# Reading a minibinder's interface with LolB, mutation by mutation

The target is the outer-membrane lipoprotein LolB from a Gemmatimonadaceae bacterium, possibly just one domain of it: MSARRVGIAMLTLIATIAGCTAPRLAPLVNATQGAAREPLPVIELPRHSQRIVFNWQLRESELEVHGEGAARIAAPDSARIDLFVSGGLGSGAAWVIGDQMRLDAPDALRRVLPPPAFLWAALGRFAVPAGRDTLVARTDSLLTVDIGPEPRWRLAILGGRITKLERADGDRVVDRLERKGDASLVYYHSPTRRQLTLTITRVDSVAPFDASIWRP

The starting design is a minibinder of 63 residues: MKKTYTKEEAFEIIKSILKEQNFGDHELYFERYLKNGAKQVFSTFKKDPELQKEVIEILKKIK

Predicted starting complex, target first:
């Protein structure tokens, strides 16, 4: 059983994966255009205040960080979010009112939160920007809305619940939020290949919060 | 008189401290202190060693 002469140059068939391009929006099938006044969906927060506890995991390049957080939320569009890095390594807060966000967090946590529109979609709220062209496609309980042209949005609603929100430059998806399960959502930002996974662990209906929590 | 605290007593004291410093969610902070100990307290009150000591001492006295 002698060792054979080693010299098998491995013929490397490099299956070059050169096509790492941004995802693209497919055209809507059976969409209604210019049907004018079809009511756009209004997806609003519940009237009662909520406290949501969650786990988060951030992947970007070779970096992987995870932790926990809580969101305190009041209709119509107020949220305070508290984030913790696992192992006690840091904490931060964000105050979100409408489409404005203030952060008080170390640099590592500043990239955890998605932009306000995607944050709200994760919390169950989306407001269609005024004066935009829209296309609507419906099947059974699935509603898809394209909102354009700049930026272009695609919103998916299943059974009255937001399941996907995408922002695109033309057909190229820049970022998206997608519900992966009852308590699981994934945000992806294509240019940086940043992925944020959120897992909701608790949802409470609560009494109104002290107004002071909405300010830094 | 620094005896021991029930978990509930310790939470109310630490909640008051967190509220004054505008940190919250208070329950989540407290859970993180129980899980991660002094490290989490240090990261919360980085520039206040007096509060760090106070919170750590309370946590040590939970029965």
């Amino acid at each position: 059983m002698s060792a054979r002469r080693v010299g098998i140059a491995m013929l490397t068939l490099i299956a070059t994966i050169a096509g790492c391009t941004a995802p693209r929006l497919a055209p809507l099938v059976n969409a209604t255009q210019g049907a004018a006044r079809e009511p756009l969906p209004v997806i609003e927060l519940p009237r009662h205040s909520q406290r949501i506890v969650f786990n988060w995991q951030l992947r970007e390049s070779e970096l992987e960080v995870h932790g926990e957080g809580a969101a305190r939320i009041a209709a119509p569009d107020s949220a305070r979010i508290d984030l913790f890095v696992s192992g006690g390594l840091g904490s931060g807060a964000a105050w979100v009112i409408g489409d404005q966000m203030r952060l008080d967090a170390p640099d590592a946590l500043r990239r955890v939160l998605p932009p306000p529109a995607f944050l709200w979609a994760a919390l169950g709220r989306f407001a269609v920007p005024a004066g935009r062209d829209t296309l609507v496609a419906r099947t059974d309980s699935l509603l898809t809305v394209d909102i354009g042209p700049e930026p272009r949005w695609r919103l998916a609603i299943l059974g009255g619940r937001i399941t996907k929100l995408e922002r695109a430059d033309g057909d190229r998806v820049v970022d998206r939020l997608e519900r992966k399960g009852d308590a699981s959502l994934v945000y992806y930002h294509s240019p940086t290949r940043r992925q944020l996974t959120l897992t909701i662990t608790r949802v409470d209906s609560v009494a109104p919060f002290d107004a002071s929590i909405w300010r830094p | 008189m620094k005896k021991t605290y029930t978990k509930e007593e310790a939470f109310e004291i630490i909640k008051s401290i967190l509220k004054e410093q505008n940190f919250g969610d208070h329950e989540l902070y407290f859970e993180r202190y129980l899980k991660n100990g002094a490290k989490q307290v240090f990261s919360t009150f980085k520039k206040d060693p007096e509060l760090q000591k106070e919170v750590i001492e309370i946590l040590k006295k939970i029965k």

The site lies mostly on LolB's β-strands, where the charged Arg51, Glu68, Arg80 and Asp82 accompany the hydrophobic Ala70 and Phe84. It extends to the target's Gly87–Gly90 stretch and to Arg215 near its C-terminus. The binder faces it with its second and third helices and the loop before them.

Every structure and outcome here comes from computation, and no affinity has been measured. Each round mutates the incumbent, the best design so far, and is judged against it.

## Round 1: Gly24→Ala + Gln40→Lys

In the binder's loop, the Gly24 backbone hydrogen-bonds to the target's Arg80, while Gln40 in the third helix rests against the target's Phe84 and Gly88. The modelled interaction gets much weaker, and the incumbent stays. The variant cannot be placed reliably, so its contacts are unknown. Alanine may restrict a loop that needs glycine's freedom, or lysine may be unwelcome on an arginine-rich surface.

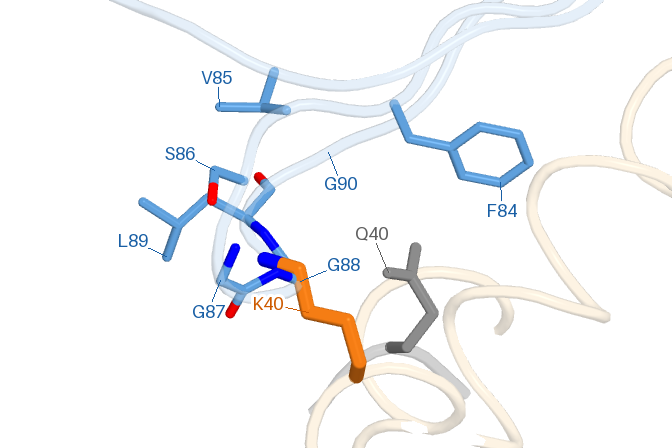
Gln40→Lys near LolB's Phe84 and Gly88, with the variant laid onto the earlier pose; the old side chain is gray, the new one orange and target residues blue. In every panel, a dashed line is a polar contact in that particular model; the description keeps to bonds found in a majority of the models.

## Round 2: Lys19→Ser + Gly24→Glu

Lys19, in the first helix, has no lasting contact with LolB; Gly24 bonds to the target's Arg80. This pair weakens the modelled interaction sharply, and no dependable pose emerges. Glutamate might seem a natural partner for arginine, but the original bond uses the backbone, which any added side chain could disturb. An indirect effect of Ser19 remains possible.

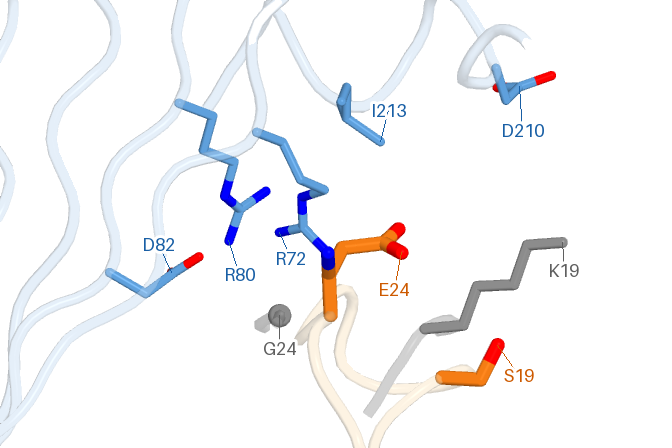
Lys19→Ser + Gly24→Glu, with the target's Arg72, Arg80 and Asp82.

## Round 3: Gly24→Gln + Leu28→Glu

The Arg80-bonding Gly24 changes along with Leu28, which reaches from the second helix to the target's Gly69, Ala70 and Phe84. The result is a far weaker modelled interaction, with the binder's placement uncertain. Burying a carboxylate in that nonpolar patch would probably be costly. Three variants lacking Gly24 have now lost, though each carries a second mutation.

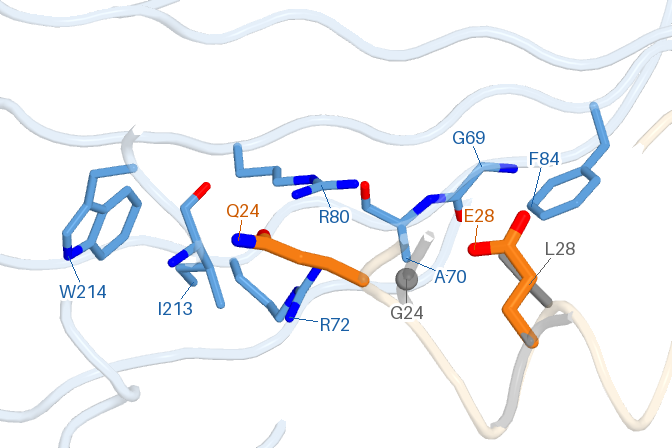
Gly24→Gln + Leu28→Glu laid onto the earlier pose, near the target's Ala70, Arg80 and Phe84.

## Round 4: Asn22→His + Tyr29→His

Asn22, in the loop, hydrogen-bonds through its backbone to the target's Arg80 and also bonds to the target's Arg215 backbone. Tyr29, in the second helix, lies against the target's Phe84. With both replaced, the modelled interaction is much weaker and the pose unresolved. Histidine may miss asparagine's bonding geometry, and it offers less hydrophobic surface than tyrosine.

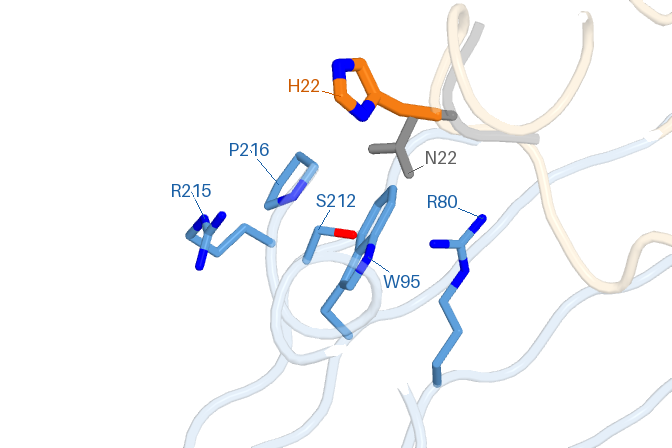
Asn22→His beside the target's Arg80, Trp95 and Arg215.

## Round 5: Asp25→Gly + Tyr29→Trp

The loop's Asp25 forms a salt bridge with the target's Arg51, touches Ala70 and bonds through its backbone to Asp82. Tyr29 contacts the target's Phe84. Again the modelled interaction weakens greatly, leaving no trustworthy pose. Glycine cannot form the salt bridge and may loosen the loop, but this pairing cannot separate its effect from tryptophan's.

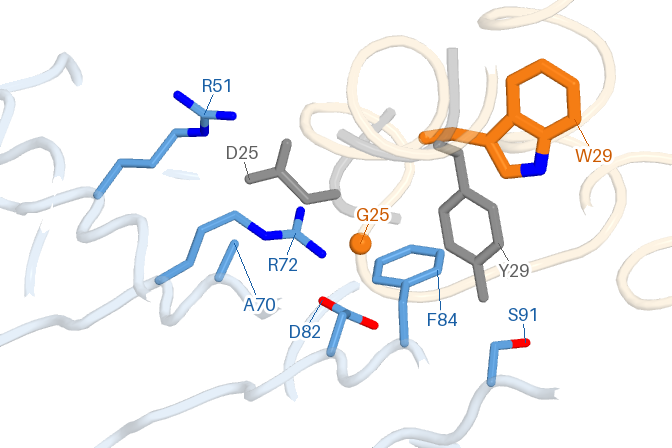
Asp25→Gly + Tyr29→Trp laid onto the earlier pose, with the target's Arg51, Asp82 and Phe84.

## Round 6: Tyr29→Ile + Asn36→His

Tyr29 meets the target's Phe84, and Asn36, further along the same helix, sits against the target's Gly87 and Gly88. The modelled interaction gets weaker, though less drastically than in earlier rounds. The pose is too uncertain to read. Isoleucine lacks a flat aromatic face, and histidine may be too bulky so near the target's backbone.

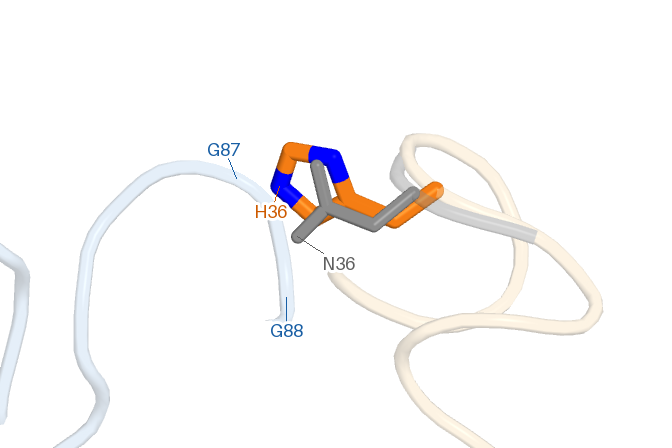
Asn36→His next to the target's Gly87 and Gly88.

## Round 7: Phe23→Tyr + Tyr29→Met

The loop's Phe23 only grazes the target's Arg80, while Tyr29 leans on its Phe84. A weaker modelled interaction follows, without a settled pose, and the starting design remains the incumbent. Flexible methionine may replace a ring poorly, or the new hydroxyl at position 23 may upset the loop.

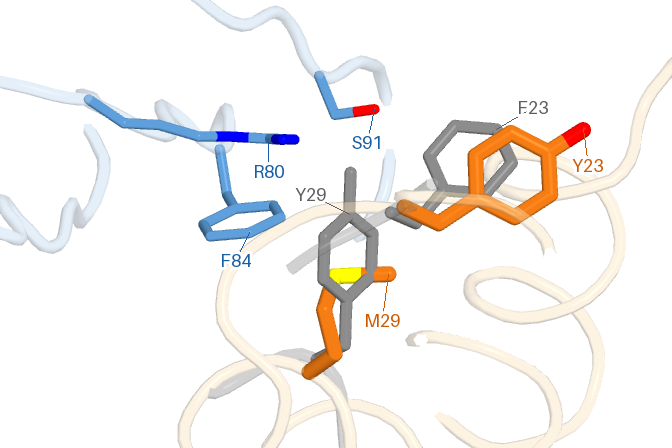
Phe23→Tyr + Tyr29→Met, with the target's Arg80, Phe84 and Ser91.

## Round 8: Asn22→Tyr + Leu28→Met

Asn22 links the target's Arg80 and Arg215, and Leu28 covers its Gly69, Ala70 and Phe84. Here the modelled interaction becomes far weaker, and the binder finds no convincing position. Methionine is the more conservative change, so suspicion falls on the large ring replacing asparagine, although neither is tested alone.

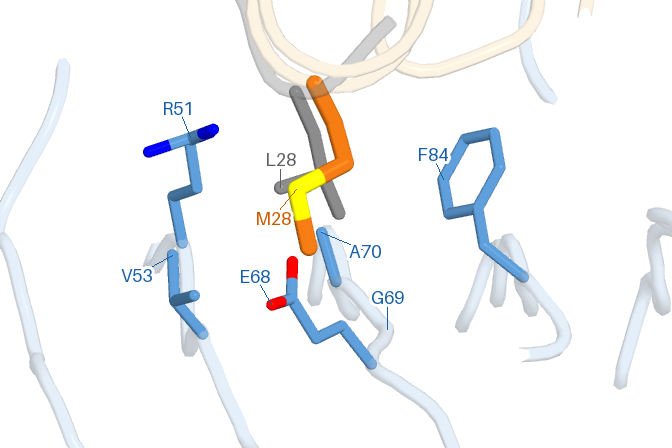
Leu28→Met among the target's Val53, Gly69, Ala70 and Phe84.

## Round 9: Phe23→Ile + Ser43→His

Phe23 brushes the target's Arg80, and Ser43, in the third helix, hydrogen-bonds to the target's Gly88 backbone. The modelled interaction gets stronger, making this variant the incumbent.

Ile23 is still only in marginal contact with Arg80. His43 bonds to the backbones of both Gly88 and Leu89 and nestles against Leu89 and Gly90. Elsewhere, Tyr29 gains contact with the target's Asp82, while Asp25 loses its packing against Arg51. Histidine's wider reach is a plausible cause, but Ile23 could help by shaping the loop.

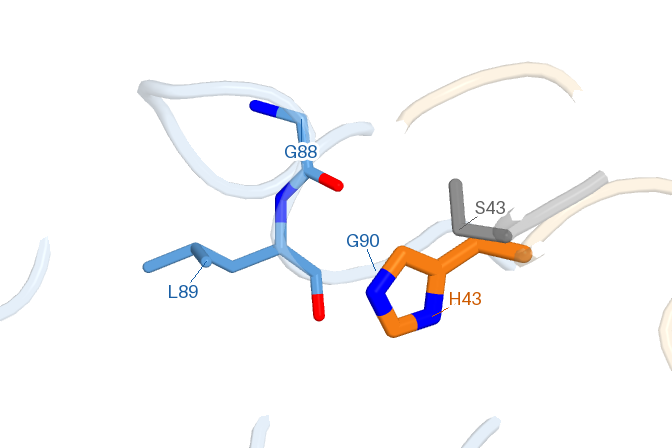
Ser43→His against the target's Gly88, Leu89 and Gly90.

## Round 10: Tyr29→Asn

In the new incumbent, Tyr29 spans the target's Asp82, Phe84 and Ser91. This single mutation makes the modelled interaction much weaker and is discarded.

Asn29 touches only Phe84. The binder also loses the Gly24 bond to Arg80 and the Gln40 contact with Phe84. A small polar amide probably cannot fill the space of an aromatic ring.

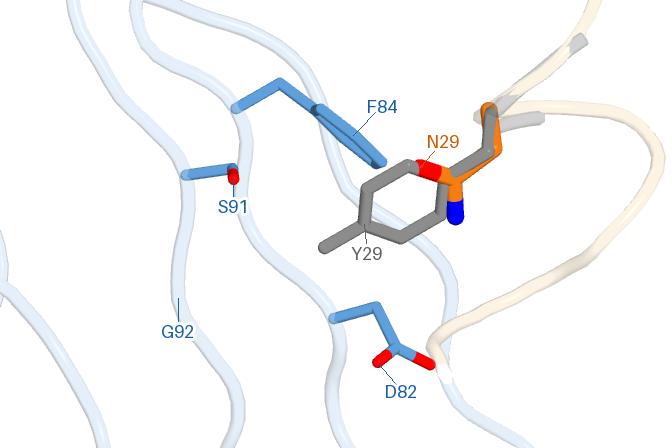
Tyr29→Asn, with the target's Asp82, Phe84 and Ser91.

## Round 11: Tyr29→Trp + His43→Thr

Tyr29 contacts the target's Asp82, Phe84 and Ser91, and His43 engages its Gly88–Gly90 stretch. Together the mutations strengthen the modelled interaction, and both are carried forward.

Trp29 touches only Phe84, while Thr43 keeps the Gly88 hydrogen bond and the Leu89 contact. The binder's Asp25 and Glu27 gain packing against the target's Arg51, and Glu27 adds a salt bridge to its Arg202. The Gly24–Arg80 bond and Gln40–Phe84 packing are lost, as in round 10, so those losses alone cannot explain that result. A broad indole and better charge pairing may account for the gain, though neither mutation is isolated. In hindsight, Asp25→Gly looks the likelier problem in round 5.

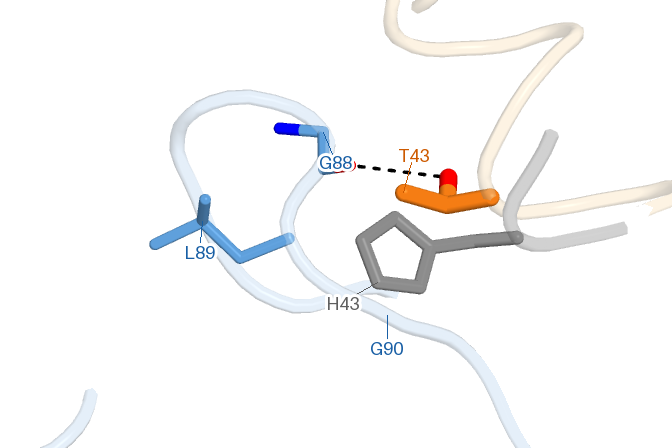
His43→Thr beside the target's Gly88, Leu89 and Gly90.

## Round 12: Asp25→Arg + Asn36→Thr

Asp25 pairs with the target's Arg51 and contacts its Ala70 and Asp82; Asn36 lies along its Gly87 and Gly88. The modelled interaction comes out far weaker, with no credible pose, so the incumbent holds. Reversing the charge probably turns attraction to Arg51 into repulsion. Threonine, a poor helix former, may add to the cost.

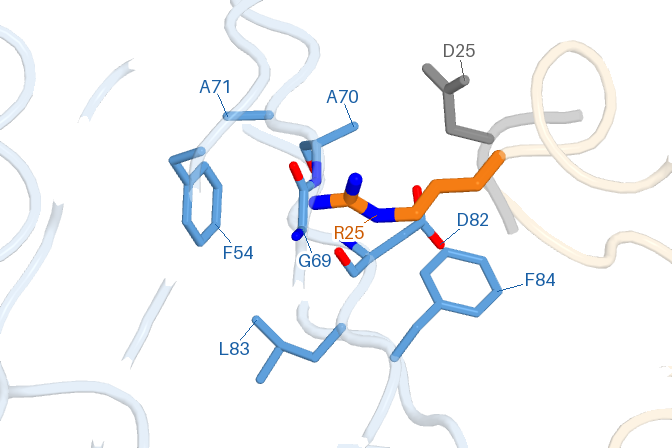
Asp25→Arg laid onto the earlier pose, near the target's Ala70, Asp82 and Phe84.

## Round 13: Arg32→His

Arg32, in the second helix, lies against the target's Glu68 and Phe84 and forms a salt bridge with Glu68. Replacing it yields a stronger modelled interaction and a new incumbent.

His32 hydrogen-bonds to Glu68 and keeps the Phe84 contact. Asp25 shifts its packing from the target's Arg51 to Asp82, and a Gly24 backbone bond to the target's Arg72 disappears. The gain belongs to this one mutation, despite the lost salt bridge. Perhaps a compact ring serves both the acid and the aromatic neighbour while sacrificing less flexibility than arginine.

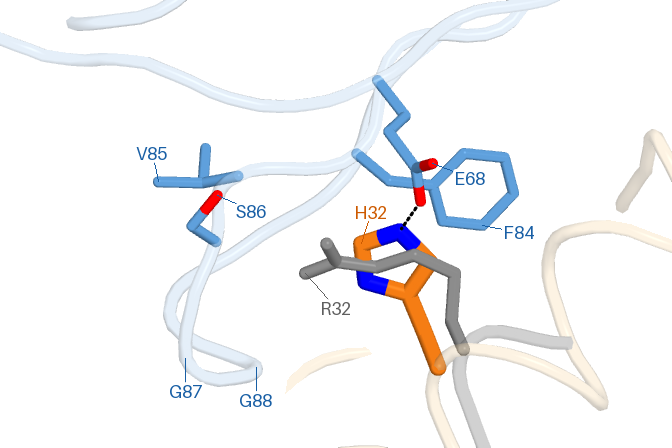
Arg32→His, with the target's Glu68 and Phe84.

## Round 14: Asn22→Asp + Ile23→Phe

Asn22 now bonds to the target's Arg80 through both backbone and side chain, and also to the Arg215 backbone. Ile23 just skims Arg80. The modelled interaction weakens steeply, and neither mutation is kept.

Asp22 holds no persistent contact, and Phe23 only grazes the target's Phe84. Aspartate lacks asparagine's side-chain hydrogen-bond donor, which may undo the network despite the nearby positive charges. Restoring phenylalanine could also contribute.

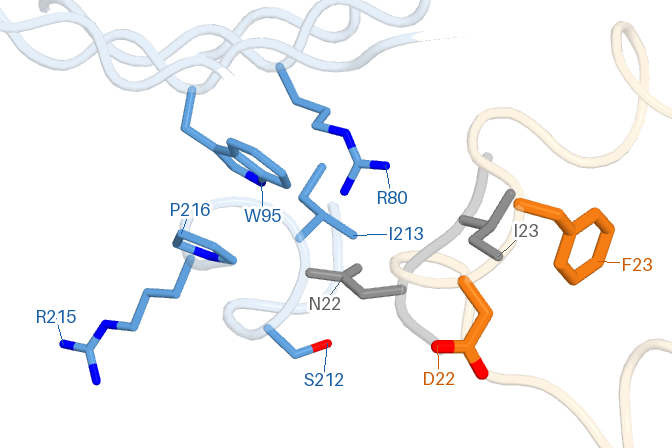
Asn22→Asp + Ile23→Phe near the target's Arg80, Ile213 and Arg215.

## Round 15: Asn36→Gln + Gln40→Asn

Asn36 rests on the target's Gly87 and Gly88, while Gln40 makes only slight contact with its Phe84 and Gly88. Exchanging the two amides leaves the modelled interaction much weaker and the pose undetermined. Their chemistry is unchanged, so length or helix preference may matter, but there are no contacts to confirm this.

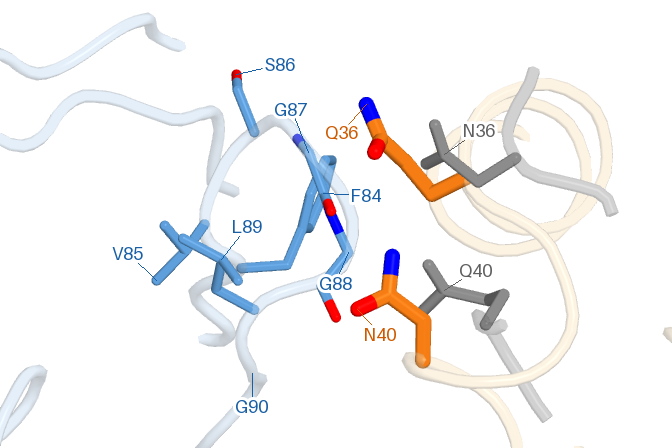
Asn36→Gln + Gln40→Asn along the target's Phe84–Gly90 stretch.

## What the predictions favor against LolB

The best design is the round 13 incumbent: MKKTYTKEEAFEIIKSILKEQNIGDHELWFEHYLKNGAKQVFTTFKKDPELQKEVIEILKKIK

It carries Phe23→Ile + Tyr29→Trp + Arg32→His + Ser43→Thr. Its modelled interaction is far stronger than the starting design's, and its interface is predicted with confidence.

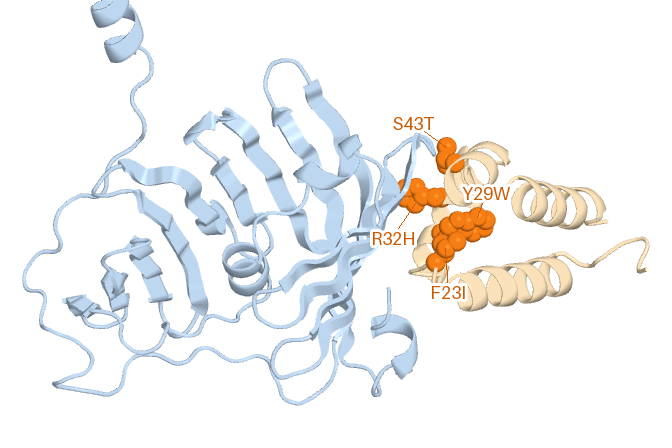
The final complex, with LolB pale blue, the binder pale orange and side chains that differ from the start as orange spheres.

The predictions favor surrounding the target's Phe84 with a leucine at binder position 28, a large aromatic at 29 and a histidine at 32 that also bonds to the target's Glu68. The binder's Lys35 forms a salt bridge with that glutamate, while its Glu31 brings a like charge close; neither was varied.

The target's arginines are met by the binder's acidic Asp25 and Glu27, at Arg51 and, for Glu27, Arg202, and by the neutral amide of Asn22, at Arg80 and the Arg215 backbone. Along the target's Gly87–Leu89 stretch, the best design uses Asn36, Lys39 and a hydrogen-bonding side chain at 43, here threonine.

The clearest thing to avoid is a small polar residue at 29. Replacing Asn22, Gly24, Asp25, Leu28, Asn36 or Gln40 always accompanied a weaker predicted interaction, but only in paired mutations, so keeping each is a precaution. The predictions favor preserving that framework and fitting rings around Phe84, even at the price of an individual salt bridge.